Interviewer: The target is a putative acetyltransferase from Niveibacterium: MNQATMPTAPQLELVAAGPDDVERIEALMQFYNYDLSETCEVRFSEAGSYAIRPKRDYLAQPGTSAYLMRVDGELAGFAIVDAECEHADSDFNLGYFFIARRFRGRGHGSAAVRQLFRLHRGNWEIYHLAANHAAGAFWQRVLAACAVDRLESSARTIHGEACVLFRFKV

The starting design is a 71-residue minibinder: LREQVRAVNEYYARLLEEFKAENPGDEAAILAYYKKLYRMKKAVINALFEAHLAAGGDDKELLGFEYEEKN

The two are predicted to dock like this:
């Protein structure tokens, strides 16, 4: 046993991602799409990988902020906040949120969300597929724990899919 | 349908680049314009999806386009 400190220390950190991280994020998208394939129809290309639009242009869009997630220095996932909102008066949309399975079930998702909210104050949108009940349960729980203001949820078609859209202020 | 959605995305990308070139360094103006363009583009793409469905198109084809756009 390490004579180590109390296990209150494993910390998730958000690290700002830039153009040098585009390939890393695109690699993580393979695992993101693999997870997504449990609930969505996602297809392999003939090359044996999921088709992914290059992320360089997306990361360069106005109002877009990308982060790597690190747990004790180890790469654990990524998140991207953008301005692709359904409502004109919203400031932020959570475009991507991914934590590798090794790090799930340990409070890191909630920790990442709290850090994103400290970095991005304003009117938020987060959505999930309506059929994805596990995601719905996660967001209900996390947003309640963060004590966000004016939390609303509504049904909305986004990108042709039936979704639940959360709107709130941080 | 795929070709049309790609052309729409390219058109709005060009409009943004032109605005950025005309307004270098004005991040607030560029963000505001991008948000306006995004909403206009989304309306055009939704109209293309509606026309596709009205012509008897397959909604699974829409799912394919939607997925590729997001990824």
């Amino acid at each position: 046993m390490n004579q180590a400190t109390m296990p209150t220390a494993p910390q998730l950190e958000l690290v700002a991602a830039g153009p040098d991280d585009v390939e890393r994020i695109e690699a993580l998208m393979q695992f993101y799409n693999y997870d997504l394939s449990e609930t969505c129809e996602v297809r392999f290309s003939e090359a044996g990988s999921y088709a992914i639009r290059p992320k360089r242009d997306y990361l360069a869009q106005p109002g877009t902020s990308a982060y790597l997630m690190r747990v004790d220095g180890e790469l654990a996932g990524f998140a991207i906040v953008d301005a692709e909102c359904e409502h004109a008066d919203s400031d932020f949309n959570l475009g991507y949120f991914f934590i590798a399975r090794r790090f799930r079930g340990r409070g890191h998702g909630s920790a990442a969300v709290r850090q994103l909210f400290r970095l991005h104050r304003g009117n938020w949108e987060i959505y999930h597929l309506a059929a994805n009940h596990a995601a719905g349960a996660f967001w209900q729980r996390v947003l309640a724990a963060c004590a966000v203001d004016r939390l609303e949820s509504s049904a909305r078609t986004i990108h042709g899919e039936a979704c639940v859209l959360f709107r709130f202020k941080v | 349908l795929r070709e049309q959605v790609r052309a729409v995305n390219e058109y709005y990308a060009r409009l943004l680049e032109e605005f950025k070139a005309e307004n270098p360094g004005d991040e607030a103006a560029i963000l505001a314009y991008y948000k306006k363009l995004y909403r206009m583009k989304k309306a055009v793409i939704n109209a293309l999806f509606e026309a596709h469905l009205a012509a008897g198109g397959d909604d699974k084809e829409l799912l394919g386009f939607e997925y590729e756009e997001k990824n």

Where do they meet?

Designer: The binder's Leu16, in helix 1, and Ile30, Leu31 and Tyr34, in helix 2, gather around target Pro62. Helix 2 also runs along the target loop from Ala83 to Ser90. The binder's tail reaches target Leu36, Val42, Arg53, Tyr96, Tyr127 and the His159 loop. All structures and binding effects here are computed, not measured. Each trial is compared with the baseline, the best design so far.

Interviewer: The first trial is Y34F+E66D. Tyr34 hydrogen-bonds to target Gln61 and Glu84, and Glu66 to target His159. What happens?

Designer: Predicted binding is improved, and both edits enter the baseline. Phe34 lies against target Gln61, Pro62, Ala83 and Glu84, while the shorter Asp66 touches target His159 and bonds to the Gly160 backbone. The ring at 34 may matter more than its hydroxyl, though either edit could supply the gain.

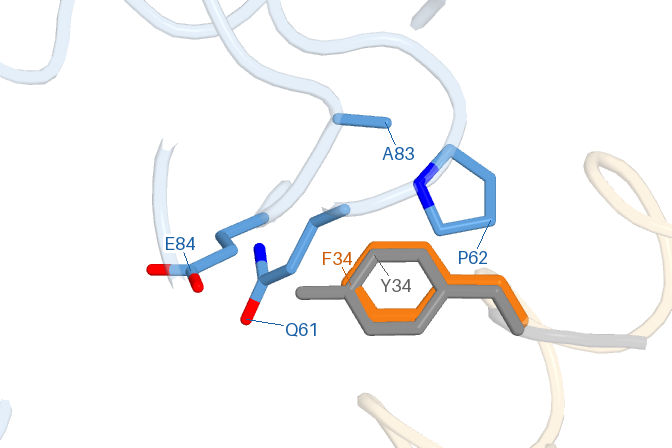
Y34F beside target Gln61, Pro62, Ala83 and Glu84, with the old side chain gray, the new one orange and target residues blue. Dashes in these pictures mark polar contacts in a single prediction; some don't hold up in repeat predictions, and the text doesn't count them.

Interviewer: What about F34L, replacing the ring that rests on those target residues from Gln61 to Glu84?

Designer: The predicted effect is strongly negative, so Phe34 stays. No reliable bound arrangement emerges, leaving no new contacts to inspect. Leucine is hydrophobic too, so this patch probably needs the breadth of a flat aromatic ring.

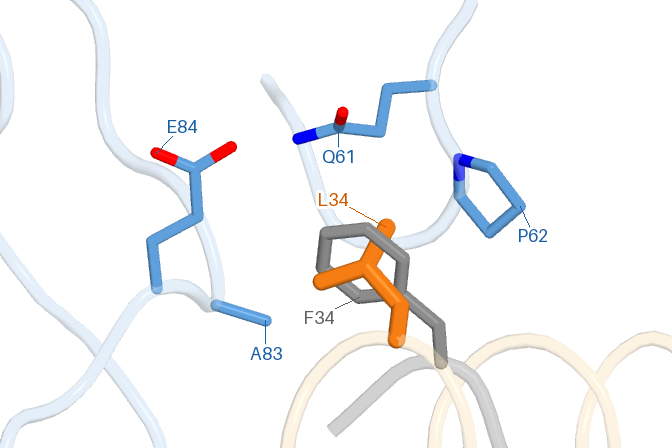
F34L with target Gln61, Pro62, Ala83 and Glu84.

Interviewer: In I30V+K70F, Ile30 starts against target Pro62, and Lys70 only grazes target Tyr96, Tyr127 and His159. How does it fare?

Designer: Predicted binding is essentially unchanged, and the baseline stands. Val30 still reaches target Pro62, and Phe70 meets target His159. A slightly smaller hydrophobic side chain seems sufficient at 30.

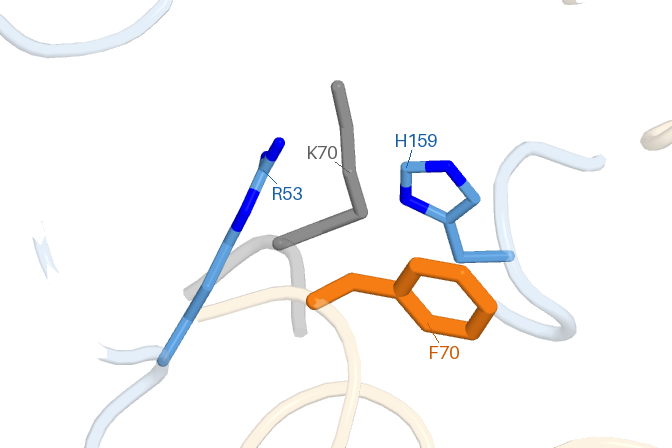
K70F near target Arg53 and His159, with the old binder laid onto the new pose.

Interviewer: And L63Y+Y67M? Leu63 touches target Glu161, while Tyr67 contacts target Val42 and hydrogen-bonds to Asn33.

Designer: The predicted effect is about neutral, and neither edit is kept. The pose shifts, Tyr63 merely brushes target Glu41 and Glu161, and Met67 finds no lasting partner. Those tail contacts apparently contribute little in this baseline.

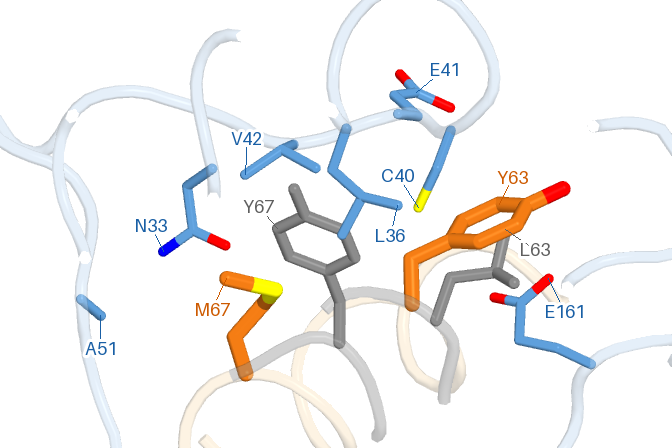
L63Y+Y67M amid target Asn33, Leu36, Glu41, Val42 and Glu161.

Interviewer: K60Y+E68D changes a lysine skimming target Glu41 and Arg43, and a glutamate resting on target Ala51. What follows?

Designer: Predicted binding stays about level, so the baseline holds. Tyr60 leans on target Arg43 and bonds to its backbone, while the shorter Asp68 loses steady contact. A gain and a loss may cancel, or both may be minor.

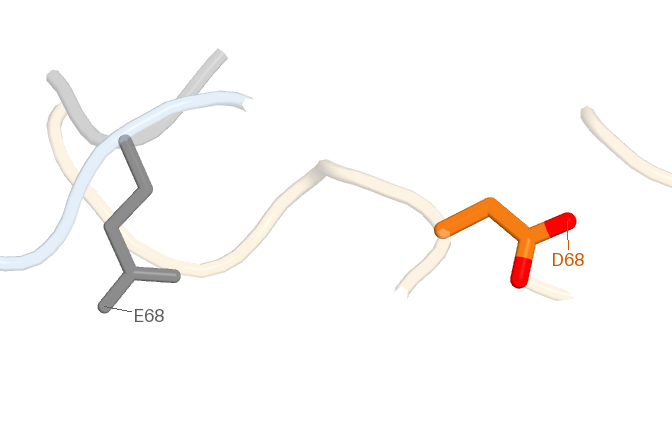
E68D, with the old binder laid onto the new pose and no target residue close enough to draw.

Interviewer: Take L16Y+D66H. Leu16 sits on target Pro62, and Asp66 engages target His159 and Gly160.

Designer: There is little change in predicted binding, and neither edit carries forward. Tyr16 stays on target Pro62. His66 touches target His159 and Glu161, pairing backbones with the former. Binder Tyr38, Arg39 and Phe49 also gain contacts, so a fuller interface need not be a better one.

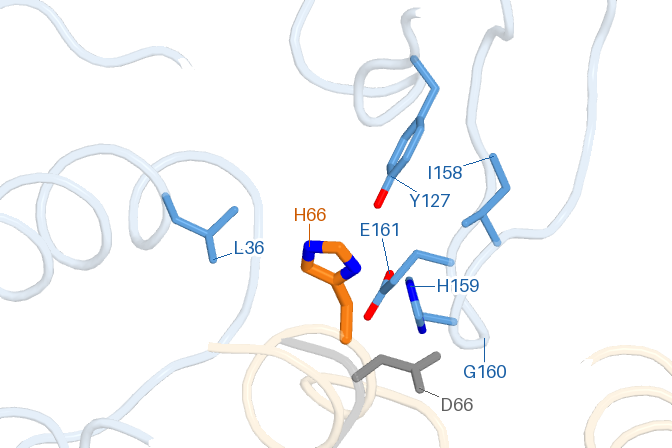
D66H with target residues including His159, Gly160 and Glu161.

Interviewer: What does N71F do? Asn71 has only glancing contact with target Tyr32, Leu36 and Tyr96.

Designer: It leaves predicted binding much the same, and Asn71 stays. Phe71 rests against target Leu36, and its backbone bonds to target Arg53, Lys55 and Tyr96. Binder Arg2 also comes near target Arg43, and repulsion between these positive charges might offset the additions.

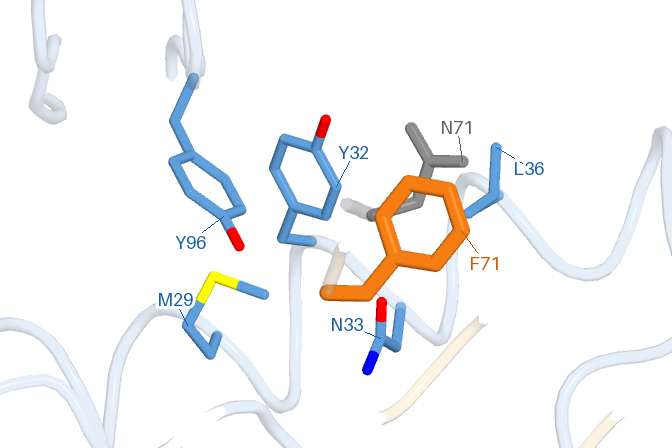
N71F among target Met29, Tyr32, Asn33, Leu36 and Tyr96.

Interviewer: Next is F34Y+L63A, with Phe34 on the target's Pro62 patch and Leu63 against target Glu161.

Designer: This variant is predicted to bind more weakly and is set aside. Tyr34 regains hydrogen bonds to target Gln61 and Glu84, while Ala63 hardly reaches the target. A hydroxyl must give up water to bond at an interface, which may not pay here, but trimming Leu63 could also contribute.

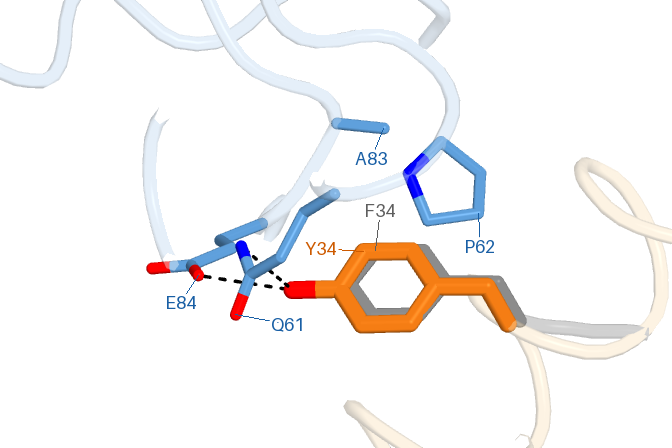
F34Y against target Gln61, Pro62, Ala83 and Glu84.

Interviewer: F34Y+E69F pairs that same edit with a change at Glu69, which just grazes target Arg53. What is the result?

Designer: Predicted binding is reduced, and the baseline remains. Tyr34 makes the same hydrogen bonds, and Phe69 contacts target His159 and Glu161. Each comparison of tyrosine with phenylalanine at 34 has favored the design with phenylalanine, which suggests a preference, although none isolates it.

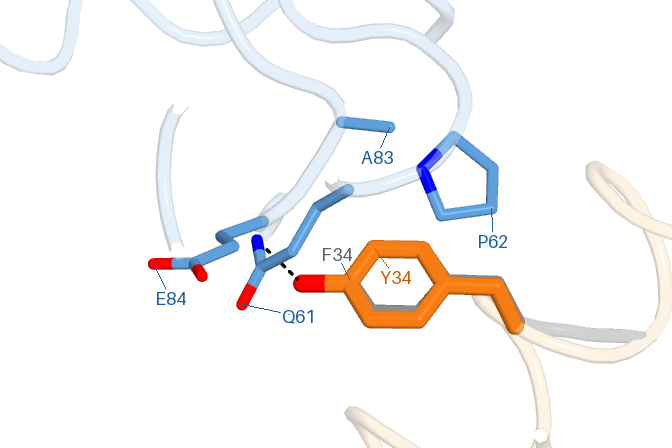
F34Y alongside target Gln61, Pro62, Ala83 and Glu84.

Interviewer: How about E69P alone, replacing that lightly engaged glutamate?

Designer: The design is predicted to bind more tightly, and Pro69 joins the baseline. The pose shifts. Pro69 nestles against target Leu36, Cys40 and Leu129, with a backbone hydrogen bond to Tyr32. Binder Asp58 and Lys60 gain salt bridges to target Arg43 and Glu161, respectively. Proline restricts the backbone and offers a compact nonpolar ring, which plausibly settles the tail into this hydrophobic patch.

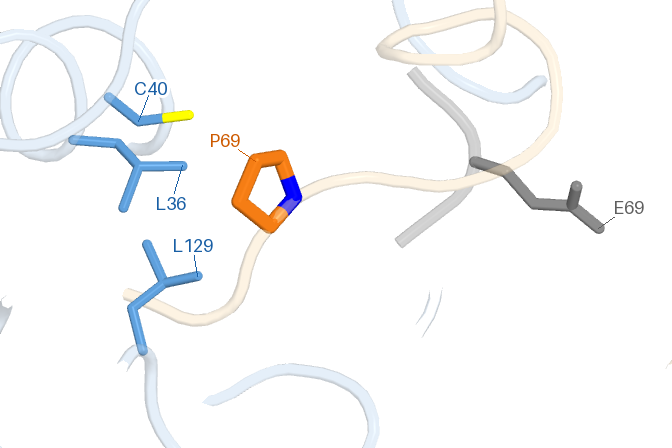
E69P by target Leu36, Cys40 and Leu129, with the old binder laid onto the new pose.

Interviewer: Consider L16F+K70I. Leu16 touches target Pro62, while Lys70 now bonds to the backbone of target Leu94 and Gly95 and lies along Tyr127.

Designer: Predicted binding is sharply reduced, and both edits are dropped. Phe16 keeps target Pro62 and Ile70 keeps target Tyr127, but the backbone bonds vanish. The pose shifts, breaking both recent salt bridges, and binder Lys60 pairs with target Glu41 instead. Losing lysine's amino group is a likely cause, though Phe16 may share the blame. The earlier K70F was perhaps tolerated because Lys70 was then scarcely engaged.

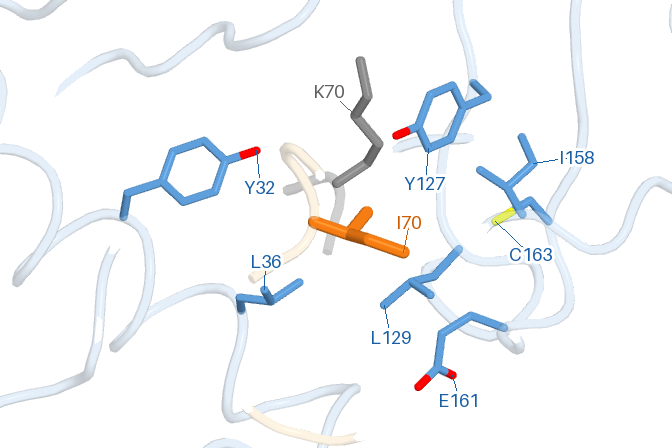
K70I with target residues including Tyr32, Leu36, Tyr127 and Leu129.

Interviewer: And Y67E? Tyr67 now rests on target His159 and hydrogen-bonds to its backbone.

Designer: The predicted effect is negative, so Tyr67 is retained. Glu67 only skims target Ala51, Ile52 and Arg53. Binder Asp58 and Lys60 lose their salt bridges, although Asn71 gains contacts with target His128 and Leu129. The tyrosine seems to brace this tail arrangement, a role it lacked when methionine replaced it.

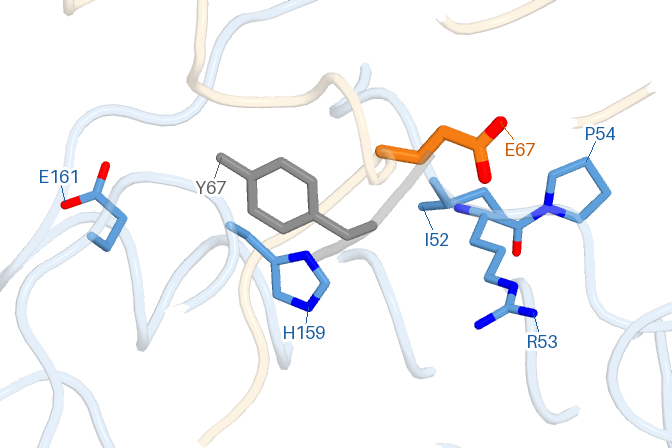
Y67E with target Ile52, Arg53, Pro54, His159 and Glu161.

Interviewer: Y38H+P69L alters a tyrosine on target Glu84 and the proline on target Leu36, Cys40 and Leu129. How does it compare?

Designer: Weaker binding is predicted, and the baseline stands. His38 still touches target Glu84. Leu69 keeps target Tyr32 and Leu36 but loses Cys40 and Leu129, and binder Tyr67 and Lys70 lose bonds to the target backbone. Proline's shape may matter more than hydrophobicity alone, though His38's effect cannot be separated.

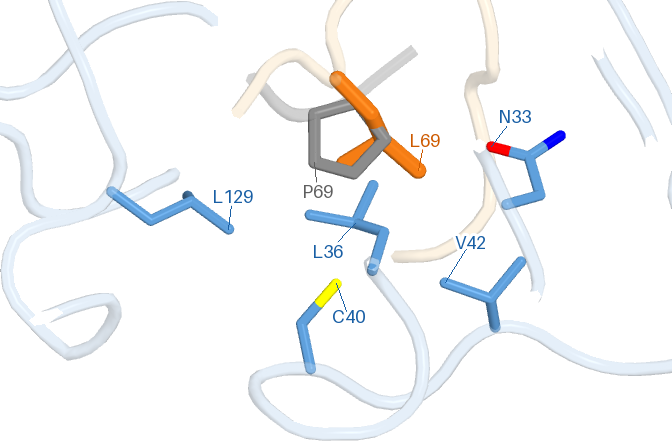
P69L among target Asn33, Leu36, Cys40, Val42 and Leu129.

Interviewer: What about R39L+E68Y? Arg39 touches target Ala88. Glu68 contacts target Met29 and Ile52, bonds to Tyr96 and the Arg53 backbone, and forms a salt bridge with Lys55.

Designer: Predicted binding is roughly unchanged, and neither edit is adopted. Leu39 keeps target Ala88, but the pose shifts and Tyr68 only brushes target His159 and Glu161. Binder Tyr67 and Pro69 lose contacts, while Lys42 reaches target His159. The contacts do not explain why so much loss costs so little.

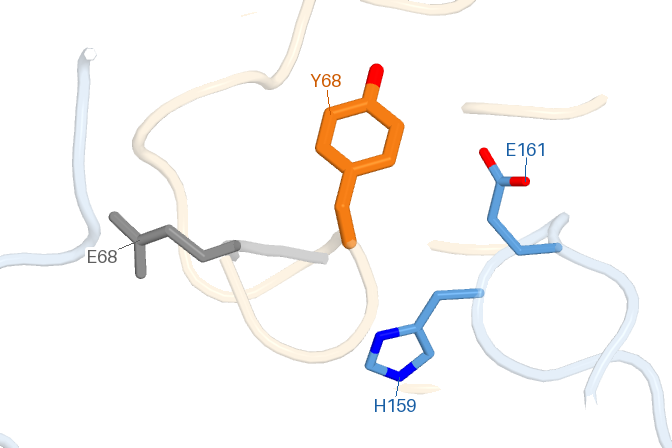
E68Y near target His159 and Glu161, with the old binder laid onto the new pose.

Interviewer: In K42R+F49R, Lys42 starts in a salt bridge with target Glu86, and Phe49 scarcely reaches target Gly160. What happens?

Designer: The predicted effect is positive, and both arginines enter the baseline. Arg42 trades the salt bridge for contact and a hydrogen bond with target His159. Arg49 lies against target His159 and Gly160, and binder Gly64 pairs backbones with target Arg53. Arginine's reach and flat, bond-donating tip may help helix 2 hold the His159 loop, though neither edit can be credited alone.

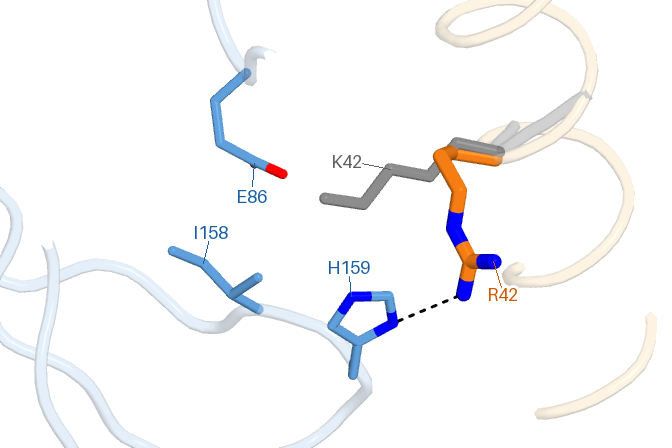
K42R with target Glu86, Ile158 and His159.

Interviewer: Then R49S+G64V? Arg49 has those contacts, and the Gly64 backbone bonds to target Ile52 and Arg53.

Designer: This variant is predicted to bind far more weakly and is discarded. Neither Ser49 nor Val64 holds a steady contact, and binder Tyr67 and Lys70 lose hydrogen bonds. Serine is probably too short to reach, and branched valine may obstruct the close backbone approach that glycine allows.

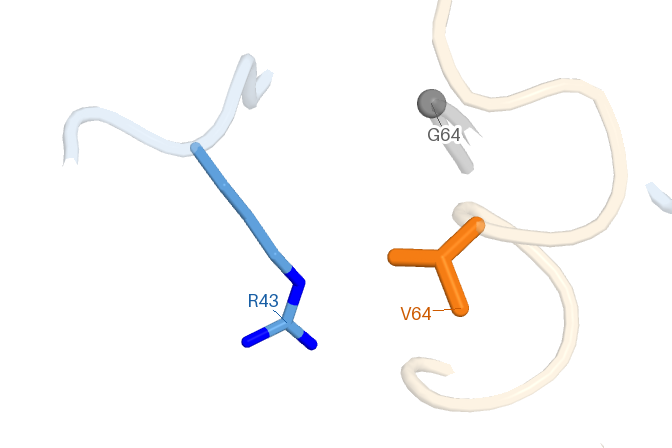
G64V near target Arg43, with the old binder laid onto the new pose.

Interviewer: G64F+P69A replaces that backbone-paired glycine and the proline on the target's Leu36 patch. What is the outcome?

Designer: Predicted binding is reduced, so the baseline holds. Phe64 touches target Arg43 but loses the backbone pairing, Ala69 keeps only target Leu36, and binder Asn71 leaves target Tyr32. That fits a need for glycine's freedom at 64 and proline's ring at 69, without showing which matters more.

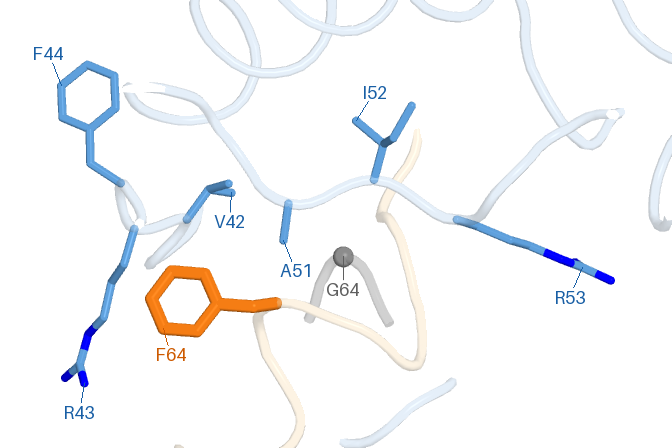
G64F amid target Val42, Arg43, Phe44, Ala51, Ile52 and Arg53.

Interviewer: Which design is best overall?

Designer: The one carrying Y34F+K42R+F49R+E66D+E69P, which has a confidently modelled interface and is predicted to bind far more tightly than the start. Its sequence is: LREQVRAVNEYYARLLEEFKAENPGDEAAILAYFKKLYRMKRAVINALREAHLAAGGDDKELLGFDYEPKN

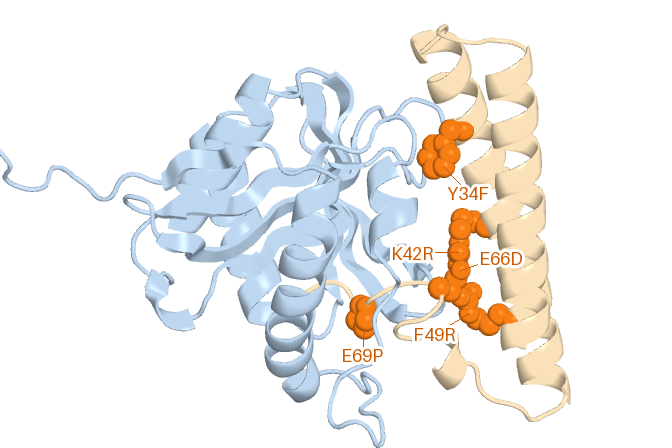
The whole final complex, with the target pale blue, the binder pale orange and side chains that differ from the start as orange spheres.

Interviewer: So what does this target want from a binder?

Designer: The predictions favor hydrophobic side chains at binder positions 16, 30 and 31 around target Pro62, with an aromatic ring at 34, apparently best as phenylalanine. Further along helix 2, they favor arginines at 42 and 49 together, facing the target's His159 loop.

In the tail, the clearest support is for proline at 69, against target Leu36, Cys40 and Leu129, and, once that is in place, tyrosine at 67 against target His159. Paired edits also point to glycine at 64 and lysine at 70, both bonding to the target backbone. Binder Glu68 is well connected but appears replaceable.

The predictions argue against leucine at 34 and glutamate at 67 and, less directly, against serine at 49, bulk at 64, leucine or alanine at 69, and isoleucine at 70. Extra contacts alone are a poor guide. What the predictions seem to favor is a well-fitted helix and a tail shaped to lie close against the target.